# Designing a minibinder against a P-II family nitrogen regulator

The surface in question is a helical patch on a P-II family nitrogen regulator from Planctomycetales, where acidic side chains lie among hydrophobic and uncharged polar ones. The binder is a 74-residue miniprotein. All structures and outcomes described here come from computation, and none is an experimental measurement.

Target sequence: MSDSSERFTLFVIILNQPDLLDDVLTGFLDIGVQGATVLESRGMGQIIRQEMPIFAGLAGMFGENTGSRMIFSVMPEGLAESVFKLVDEVAQQVNSPGAAVCFTLPVDQFRLPKR

Starting binder sequence: GREEGRRFLRAYRRAGSPEEAIRVVRKARFALMREAREYIREHPEDAPAVKARGRALILLSFQDPEAFLEILSR

In silico complex, binder last:
């Protein structure tokens, strides 16, 4: 029985391997996540490598991965465990412990506009 | 490759639960997308064709997972 006390969470993924974005999004379809917003982003480490004077102008020489992605999705709290497992599976494709970082925040209210 | 595709198909057919079967197909999509990215990196002029075929296979994987895995197993 569905009731009005269903809890929602904001699931945030910081994906430092942006070419794995499709892996995350197709996994969302499997799990039943209804939607997500994706932003282009840069972490502190990327900014240091690309913008500090000693490394300025070298960005093209060290690879073409030009940033991170932040993925936001409001979802029923019960899906969160499946999404954590998905992120683990995606991150396991690469030999980098920082490939993806994720966390959740409680959502006080979630409403979709009516038509 | 081909042998990896055969492993996915066997695992799919042996799955003891719907959840296990879903995870097998998810991993097979990961493999497909990884190989596509690697190929495009080496042959960027082929990117439109590779992406078009990849989209079709991804759609098939949701509509008929076994057929998708059979194609990967060839």
């Amino acid at each position: 029985m569905s009731d009005s006390s269903e809890r929602f969470t904001l699931f945030v993924i910081i994906l430092n391997q942006p070419d794995l974005l499709d892996d995350v999004l197709t996994g969302f379809l499997d799990i039943g996540v209804q939607g997500a917003t994706v932003l282009e982003s840069r972490g502190m480490g990327q900014i240091i490598r690309q913008e500090m004077p000693i490394f300025a102008g070298l960005a093209g020489m060290f690879g073409e991965n030009t940033g991170s992605r932040m993925i936001f999705s409001v979802m029923p709290e019960g899906l969160a465990e499946s999404v954590f497992k998905l992120v683990d599976e995606v991150a396991q494709q690469v030999n980098s412990p920082g490939a993806a970082v994720c966390f959740t925040l409680p959502v006080d209210q979630f409403r979709l506009p009516k038509r | 490759g081909r042998e990896e595709g055969r492993r996915f198909l066997r695992a799919y057919r042996r799955a003891g639960s719907p959840e296990e079967a879903i995870r097998v197909v998810r991993k097979a999509r990961f493999a497909l997308m990884r190989e596509a990215r690697e190929y495009i990196r080496e042959h960027p002029e082929d990117a439109p064709a590779v992406k078009a075929r990849g989209r079709a296979l991804i759609l098939l994987s949701f509509q008929d997972p076994e057929a998708f895995l059979e194609i990967l197993s060839r």

Each trial makes one substitution in the current lead, meaning the best design so far, and is compared with it. The first lead is the starting binder, which the calculation cannot place on the target with confidence.

## Trial 1

What happens when the binder's Arg26, in helix 2, changes to Lys?

Prediction: The substitution is disfavored by the calculation. It keeps the positive charge, but neither version has a reliable placement, so contacts cannot explain the loss.

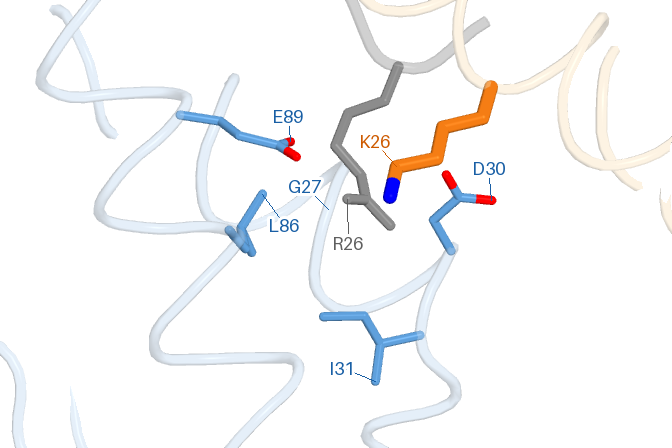
Arg26 to Lys near target Asp30, Leu86 and Glu89, with the old side chain in gray, the new one in orange and target residues in blue. These views use one predicted model apiece and draw its polar contacts as dashes; some don't hold up in repeat predictions, and the text doesn't count them.

## Trial 2

How does the binder fare with Phe30 to Lys, also in helix 2?

Prediction: This is a predicted loss. An aromatic ring gives way to a flexible, charged chain, but the binding mode is uncertain before and after, leaving the cause unknown.

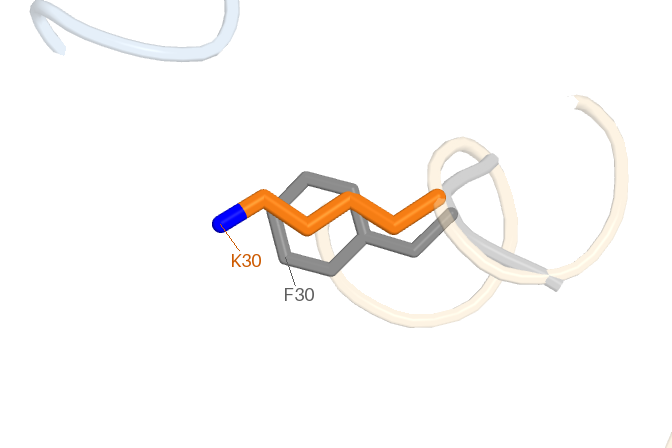
Phe30 to Lys, with the old binder overlaid on the new pose and no target residue near enough to draw.

## Trial 3

What is the effect of Phe62 to Asn in the binder's helix 3?

Prediction: The calculation disfavors it. Asn is smaller and more polar, though neither design docks convincingly enough to link that difference to a contact. The starting binder remains the current lead.

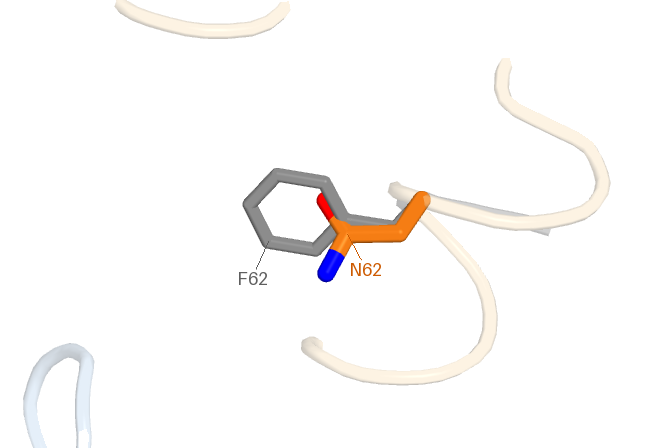
Phe62 to Asn, with the old binder superimposed on the new pose and no target residue within drawing range.

## Trial 4

What follows from Lys27 to His in the binder's helix 2?

Prediction: It brings a predicted gain and becomes the current lead. Where no placement could be trusted before, His27 now hydrogen-bonds to the target's Glu89 and rests against it. A compact ring able to donate a hydrogen bond may fit here better than a long, mobile Lys.

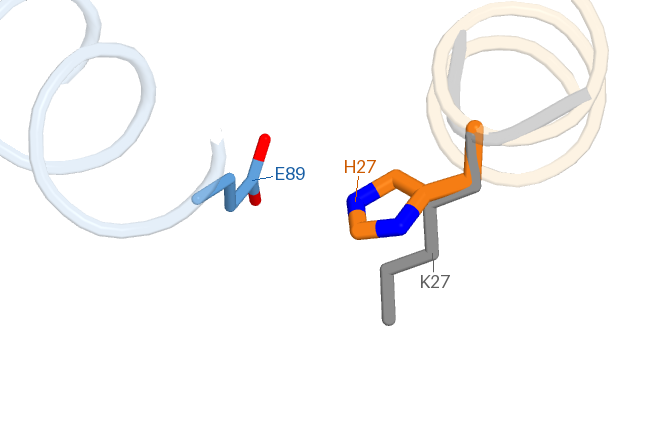
Lys27 to His, shown with target Glu89.

## Trial 5

How does Arg37 to His, farther along the binder's helix 2, compare?

Prediction: It is strongly disfavored. Arg37 lies against the target's Asp19, hydrogen-bonds to its backbone and forms a salt bridge with Asp23. With His, the model no longer settles on a pose. The shorter, mostly neutral side chain probably lacks the reach and charge for this acidic spot.

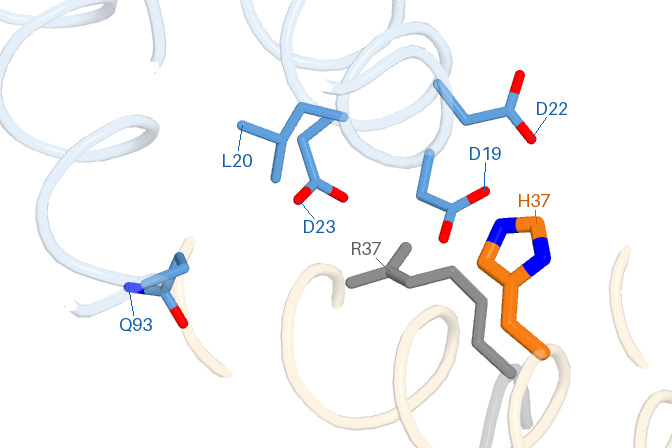
Arg37 to His near target Asp19, Asp22 and Asp23.

## Trial 6

What does Arg26 to Leu do in the binder's helix 2?

Prediction: The result is a large predicted loss. In the current lead, Arg26 makes salt bridges to the target's Asp30 and Glu89, whereas the Leu variant cannot be placed reliably. A hydrocarbon side chain offers these carboxylates no partner, which likely accounts for the loss.

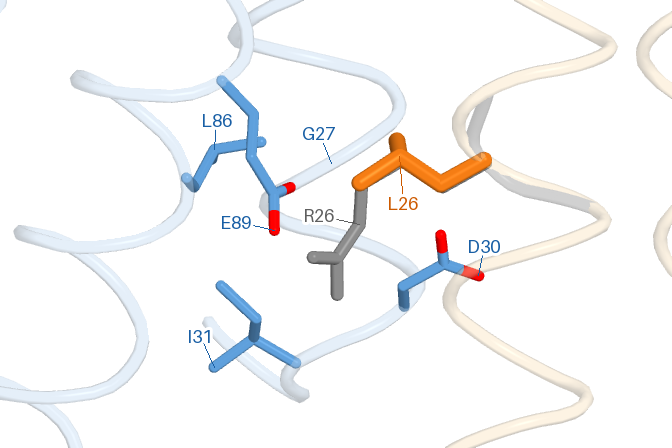
Arg26 to Leu, overlaid on the earlier design's pose near target Asp30, Leu86 and Glu89.

## Trial 7

What comes of Phe62 to Arg in the binder's helix 3?

Prediction: The calculation weighs heavily against it. Phe62 sits on the target's Thr26 and Leu29, and with Arg the docking becomes uncertain. Although the target has many acidic residues, this spot seems to call for nonpolar contact.

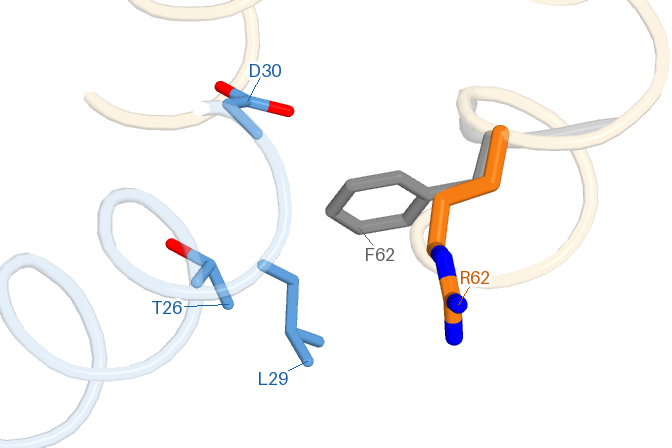
Phe62 to Arg beside target Thr26, Leu29 and Asp30.

## Trial 8

How is Arg29 to His, in the binder's helix 2, judged?

Prediction: It is disfavored by a wide margin. Arg29 forms a salt bridge with the target's Asp30, while the His variant has no dependable binding mode. As at position 37, length and a stable positive charge appear to matter.

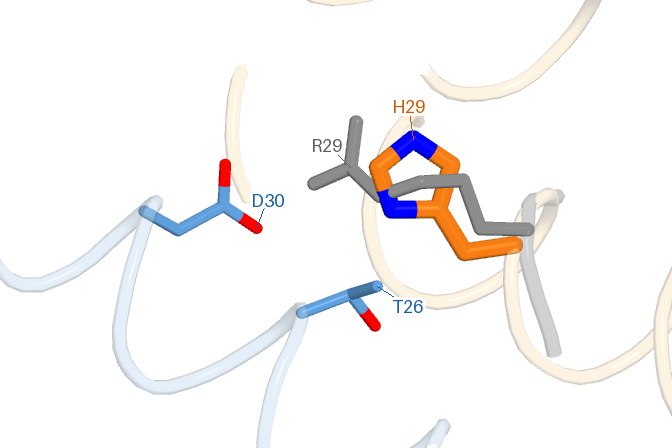
Arg29 to His, superimposed on the earlier design's pose with target Thr26 and Asp30.

## Trial 9

What happens with Phe30 to Glu in the binder's helix 2?

Prediction: A large predicted loss follows. Phe30 nestles against the target's Asp23, Glu89, Val90 and Gln93, and the model loses confidence in the complex once it is replaced. Glu lacks the ring's broad packing surface and may also be repelled by the nearby carboxylates.

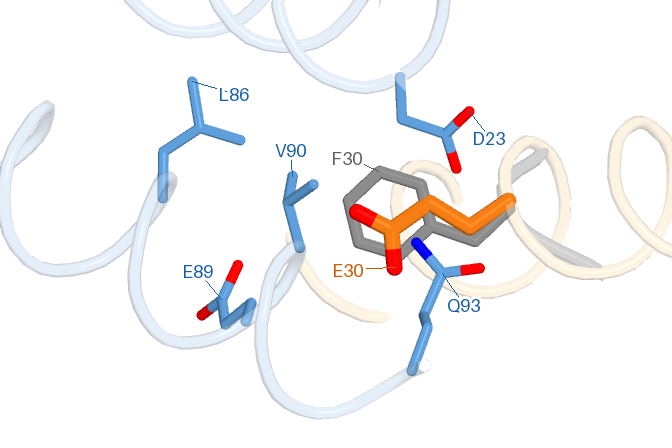
Phe30 to Glu, overlaid on the earlier design's pose among target Asp23, Glu89, Val90 and Gln93.

## Trial 10

And what about Phe30 to Leu at the same binder position?

Prediction: This too is strongly disfavored. The ring's packing against the target's Asp23, Glu89, Val90 and Gln93 gives way to an uncertain placement. Since Leu is nonpolar, hydrophobicity alone seems insufficient, and the size or flat shape of Phe probably counts.

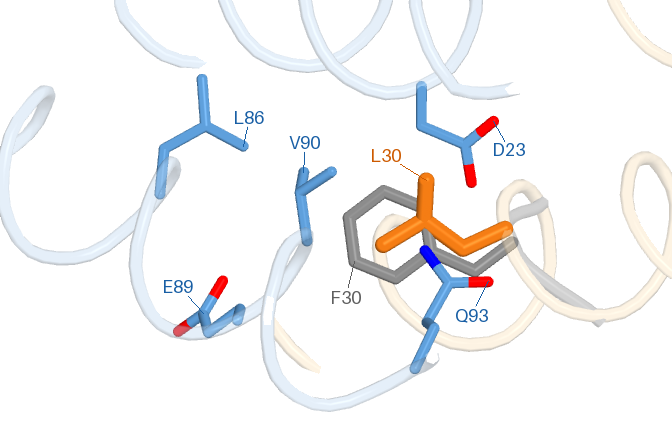
Phe30 to Leu, set on the earlier design's pose with target Asp23, Glu89, Val90 and Gln93.

## Trial 11

What is the outcome of Met33 to Arg in the binder's helix 2?

Prediction: It is strongly favored and becomes the current lead, with His27 retained. Met33 only packs against the target's Asp22 and Asp23. Arg33 keeps the packing on Asp22 and forms salt bridges with both residues. The binder's Arg37 gives up its own salt bridge to Asp23, but the better charge match at position 33 apparently outweighs that cost.

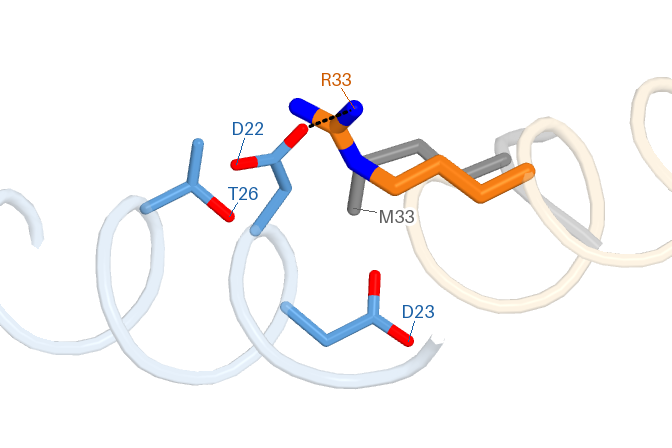
Met33 to Arg next to target Asp22, Asp23 and Thr26.

## Trial 12

How does the binder respond to Phe30 to Arg in helix 2?

Prediction: The calculation shows a large loss. Phe30 still lies against the target's Asp23, Glu89, Val90 and Gln93, while the Arg variant finds no convincing pose. With Lys, Glu and Leu also disfavored here, the likeliest requirement is the aromatic ring, even beside acidic residues.

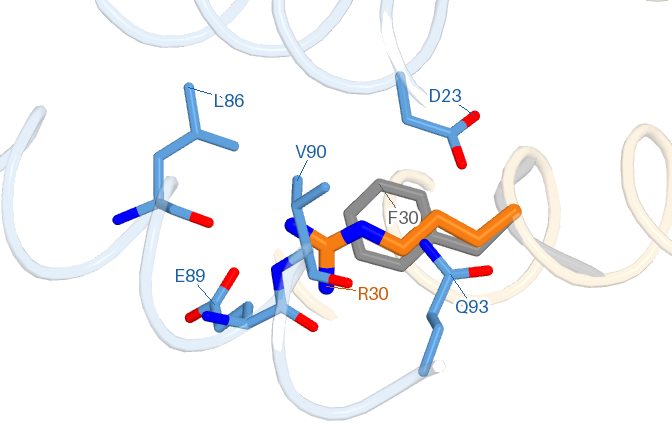
Phe30 to Arg, superimposed on the earlier design's pose near target Asp23, Glu89, Val90 and Gln93.

## Trial 13

What does Arg33 to Thr do in the binder's helix 2?

Prediction: It gives a predicted loss. Thr33 hydrogen-bonds to the target's Asp23, but Arg33's salt bridges to Asp22 and Asp23 are gone, along with its packing on Asp22. A short, neutral hydroxyl side chain seems only a partial stand-in for a long, positive one.

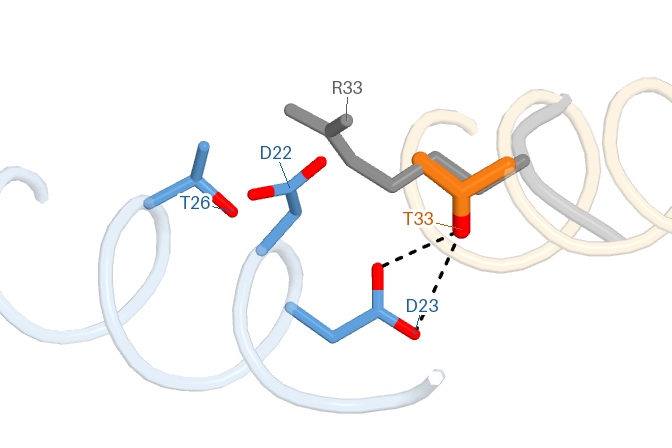
Arg33 to Thr with target Asp22, Asp23 and Thr26.

## Trial 14

How does Arg26 to Met fare in the binder's helix 2?

Prediction: It is heavily disfavored. Arg26 now touches the target's Leu86 as well as pairing with Asp30 and Glu89, and with Met the placement is unreliable. Met is long but uncharged, and Lys, though charged, is also disfavored in the starting binder. Together with the Leu result, this points to a need for Arg's guanidinium group.

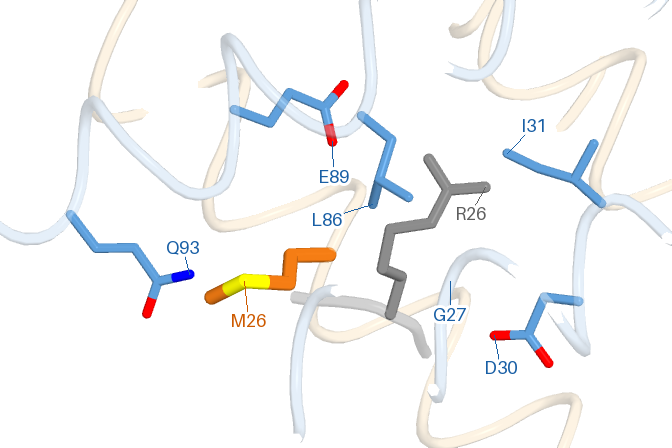
Arg26 to Met near target Asp30, Leu86 and Glu89.

## Trial 15

What does Arg29 to His do in helix 2, now that the binder carries Arg33?

Prediction: It is again a large predicted loss. The lead's salt bridge from Arg29 to the target's Asp30 is replaced by an ill-defined binding mode. The added charge pairing at position 33 does not appear to make Arg29 dispensable.

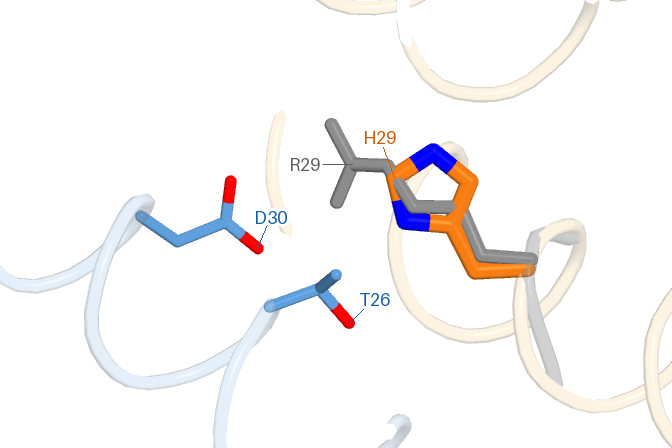
Arg29 to His, overlaid on the earlier design's pose beside target Thr26 and Asp30.

## Trial 16

What results from Phe62 to Gln in the binder's helix 3?

Prediction: The calculation strongly disfavors the change. Phe62 packs against the target's Thr26 and Leu29, whereas Gln62 only grazes Leu29. Asn, Arg and Gln all fare worse than Phe, which suggests that this patch suits a broad nonpolar side chain.

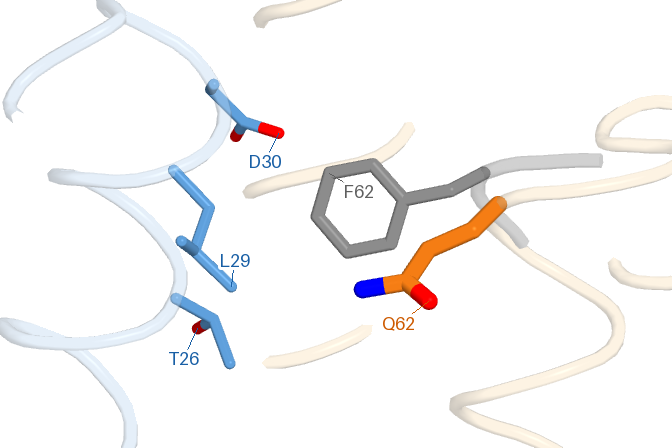
Phe62 to Gln alongside target Thr26, Leu29 and Asp30.

## Trial 17

What is the effect of Ile58 to Tyr in the binder's helix 3?

Prediction: The predicted loss is large. Ile58 makes only glancing contact with the target's Thr26, yet the Tyr variant cannot be docked with confidence. So light a contact does not explain the result, though the bulkier ring might crowd the interface or disturb the binder's own packing.

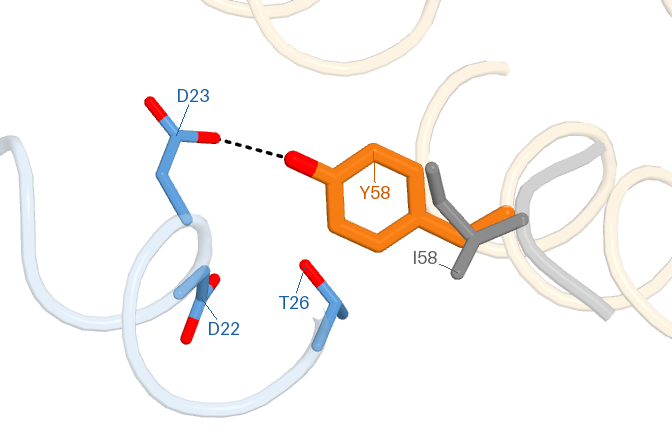
Ile58 to Tyr near target Asp22, Asp23 and Thr26.

## Trial 18

What happens with Gln63 to Arg in the binder's helix 3?

Prediction: The substitution is favored by the calculation and joins the current lead. Neither Gln63 nor Arg63 touches the target consistently, so contacts do not account for the gain. Long-range attraction to the acidic surface is one possibility.

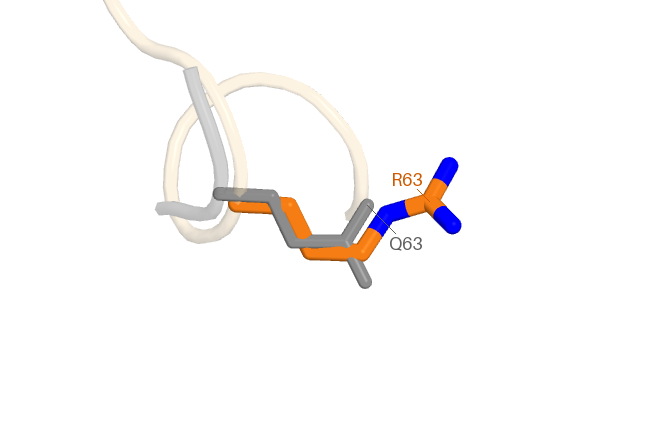
Gln63 to Arg, with no target residue close enough to be shown.

## The resulting design

The best design overall carries Lys27 to His, Met33 to Arg and Gln63 to Arg. The calculation favors it over the starting binder by a wide margin and models its interface with confidence.

Final binder sequence: GREEGRRFLRAYRRAGSPEEAIRVVRHARFALRREAREYIREHPEDAPAVKARGRALILLSFRDPEAFLEILSR

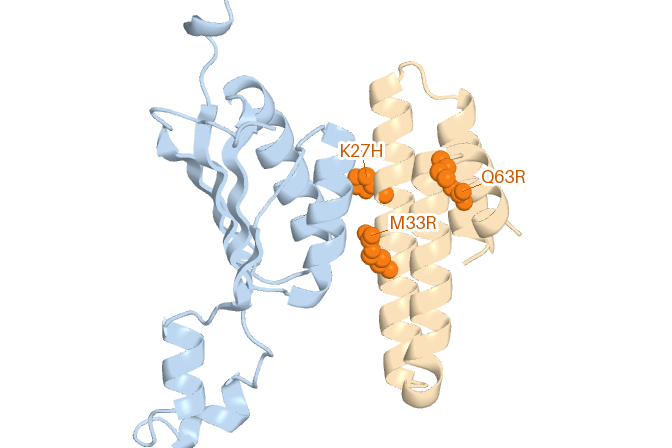
The whole final complex, with the target in pale blue, the binder in pale orange and the side chains that differ from the start as orange spheres.

## What this target wants from a binder

The predictions favor a helix that presents long, positive side chains to the target's acidic residues. In the final model, the binder's Arg26 bridges Asp30 and Glu89 while touching Leu86, and Arg29 pairs with Asp30. Arg33 packs against Asp22 and Asp23, forms a salt bridge with Asp23, and hydrogen-bonds to Thr26 and the backbone of Asp22. Arg37 rests on Asp19 and hydrogen-bonds to its backbone. At binder position 27, His is preferred to Lys as a partner for Glu89.

The predictions also favor keeping the binder's aromatic anchors: Phe30 against Asp23, Glu89, Val90 and Gln93, and Phe62 against Thr26 and Leu29. The binder's Ile22 packs against Asp30 and its Arg23 pairs with Glu89, although neither is varied in these trials. Arg is favored at position 63 without a steady contact.

The changes to avoid, by these calculations, are shortening or neutralizing the arginines at 26, 29, 33 and 37, exchanging either anchor for a polar or charged residue, reducing Phe30 to Leu, and enlarging Ile58 to Tyr. Positive charge is favored where it can meet a carboxylate without displacing an aromatic anchor.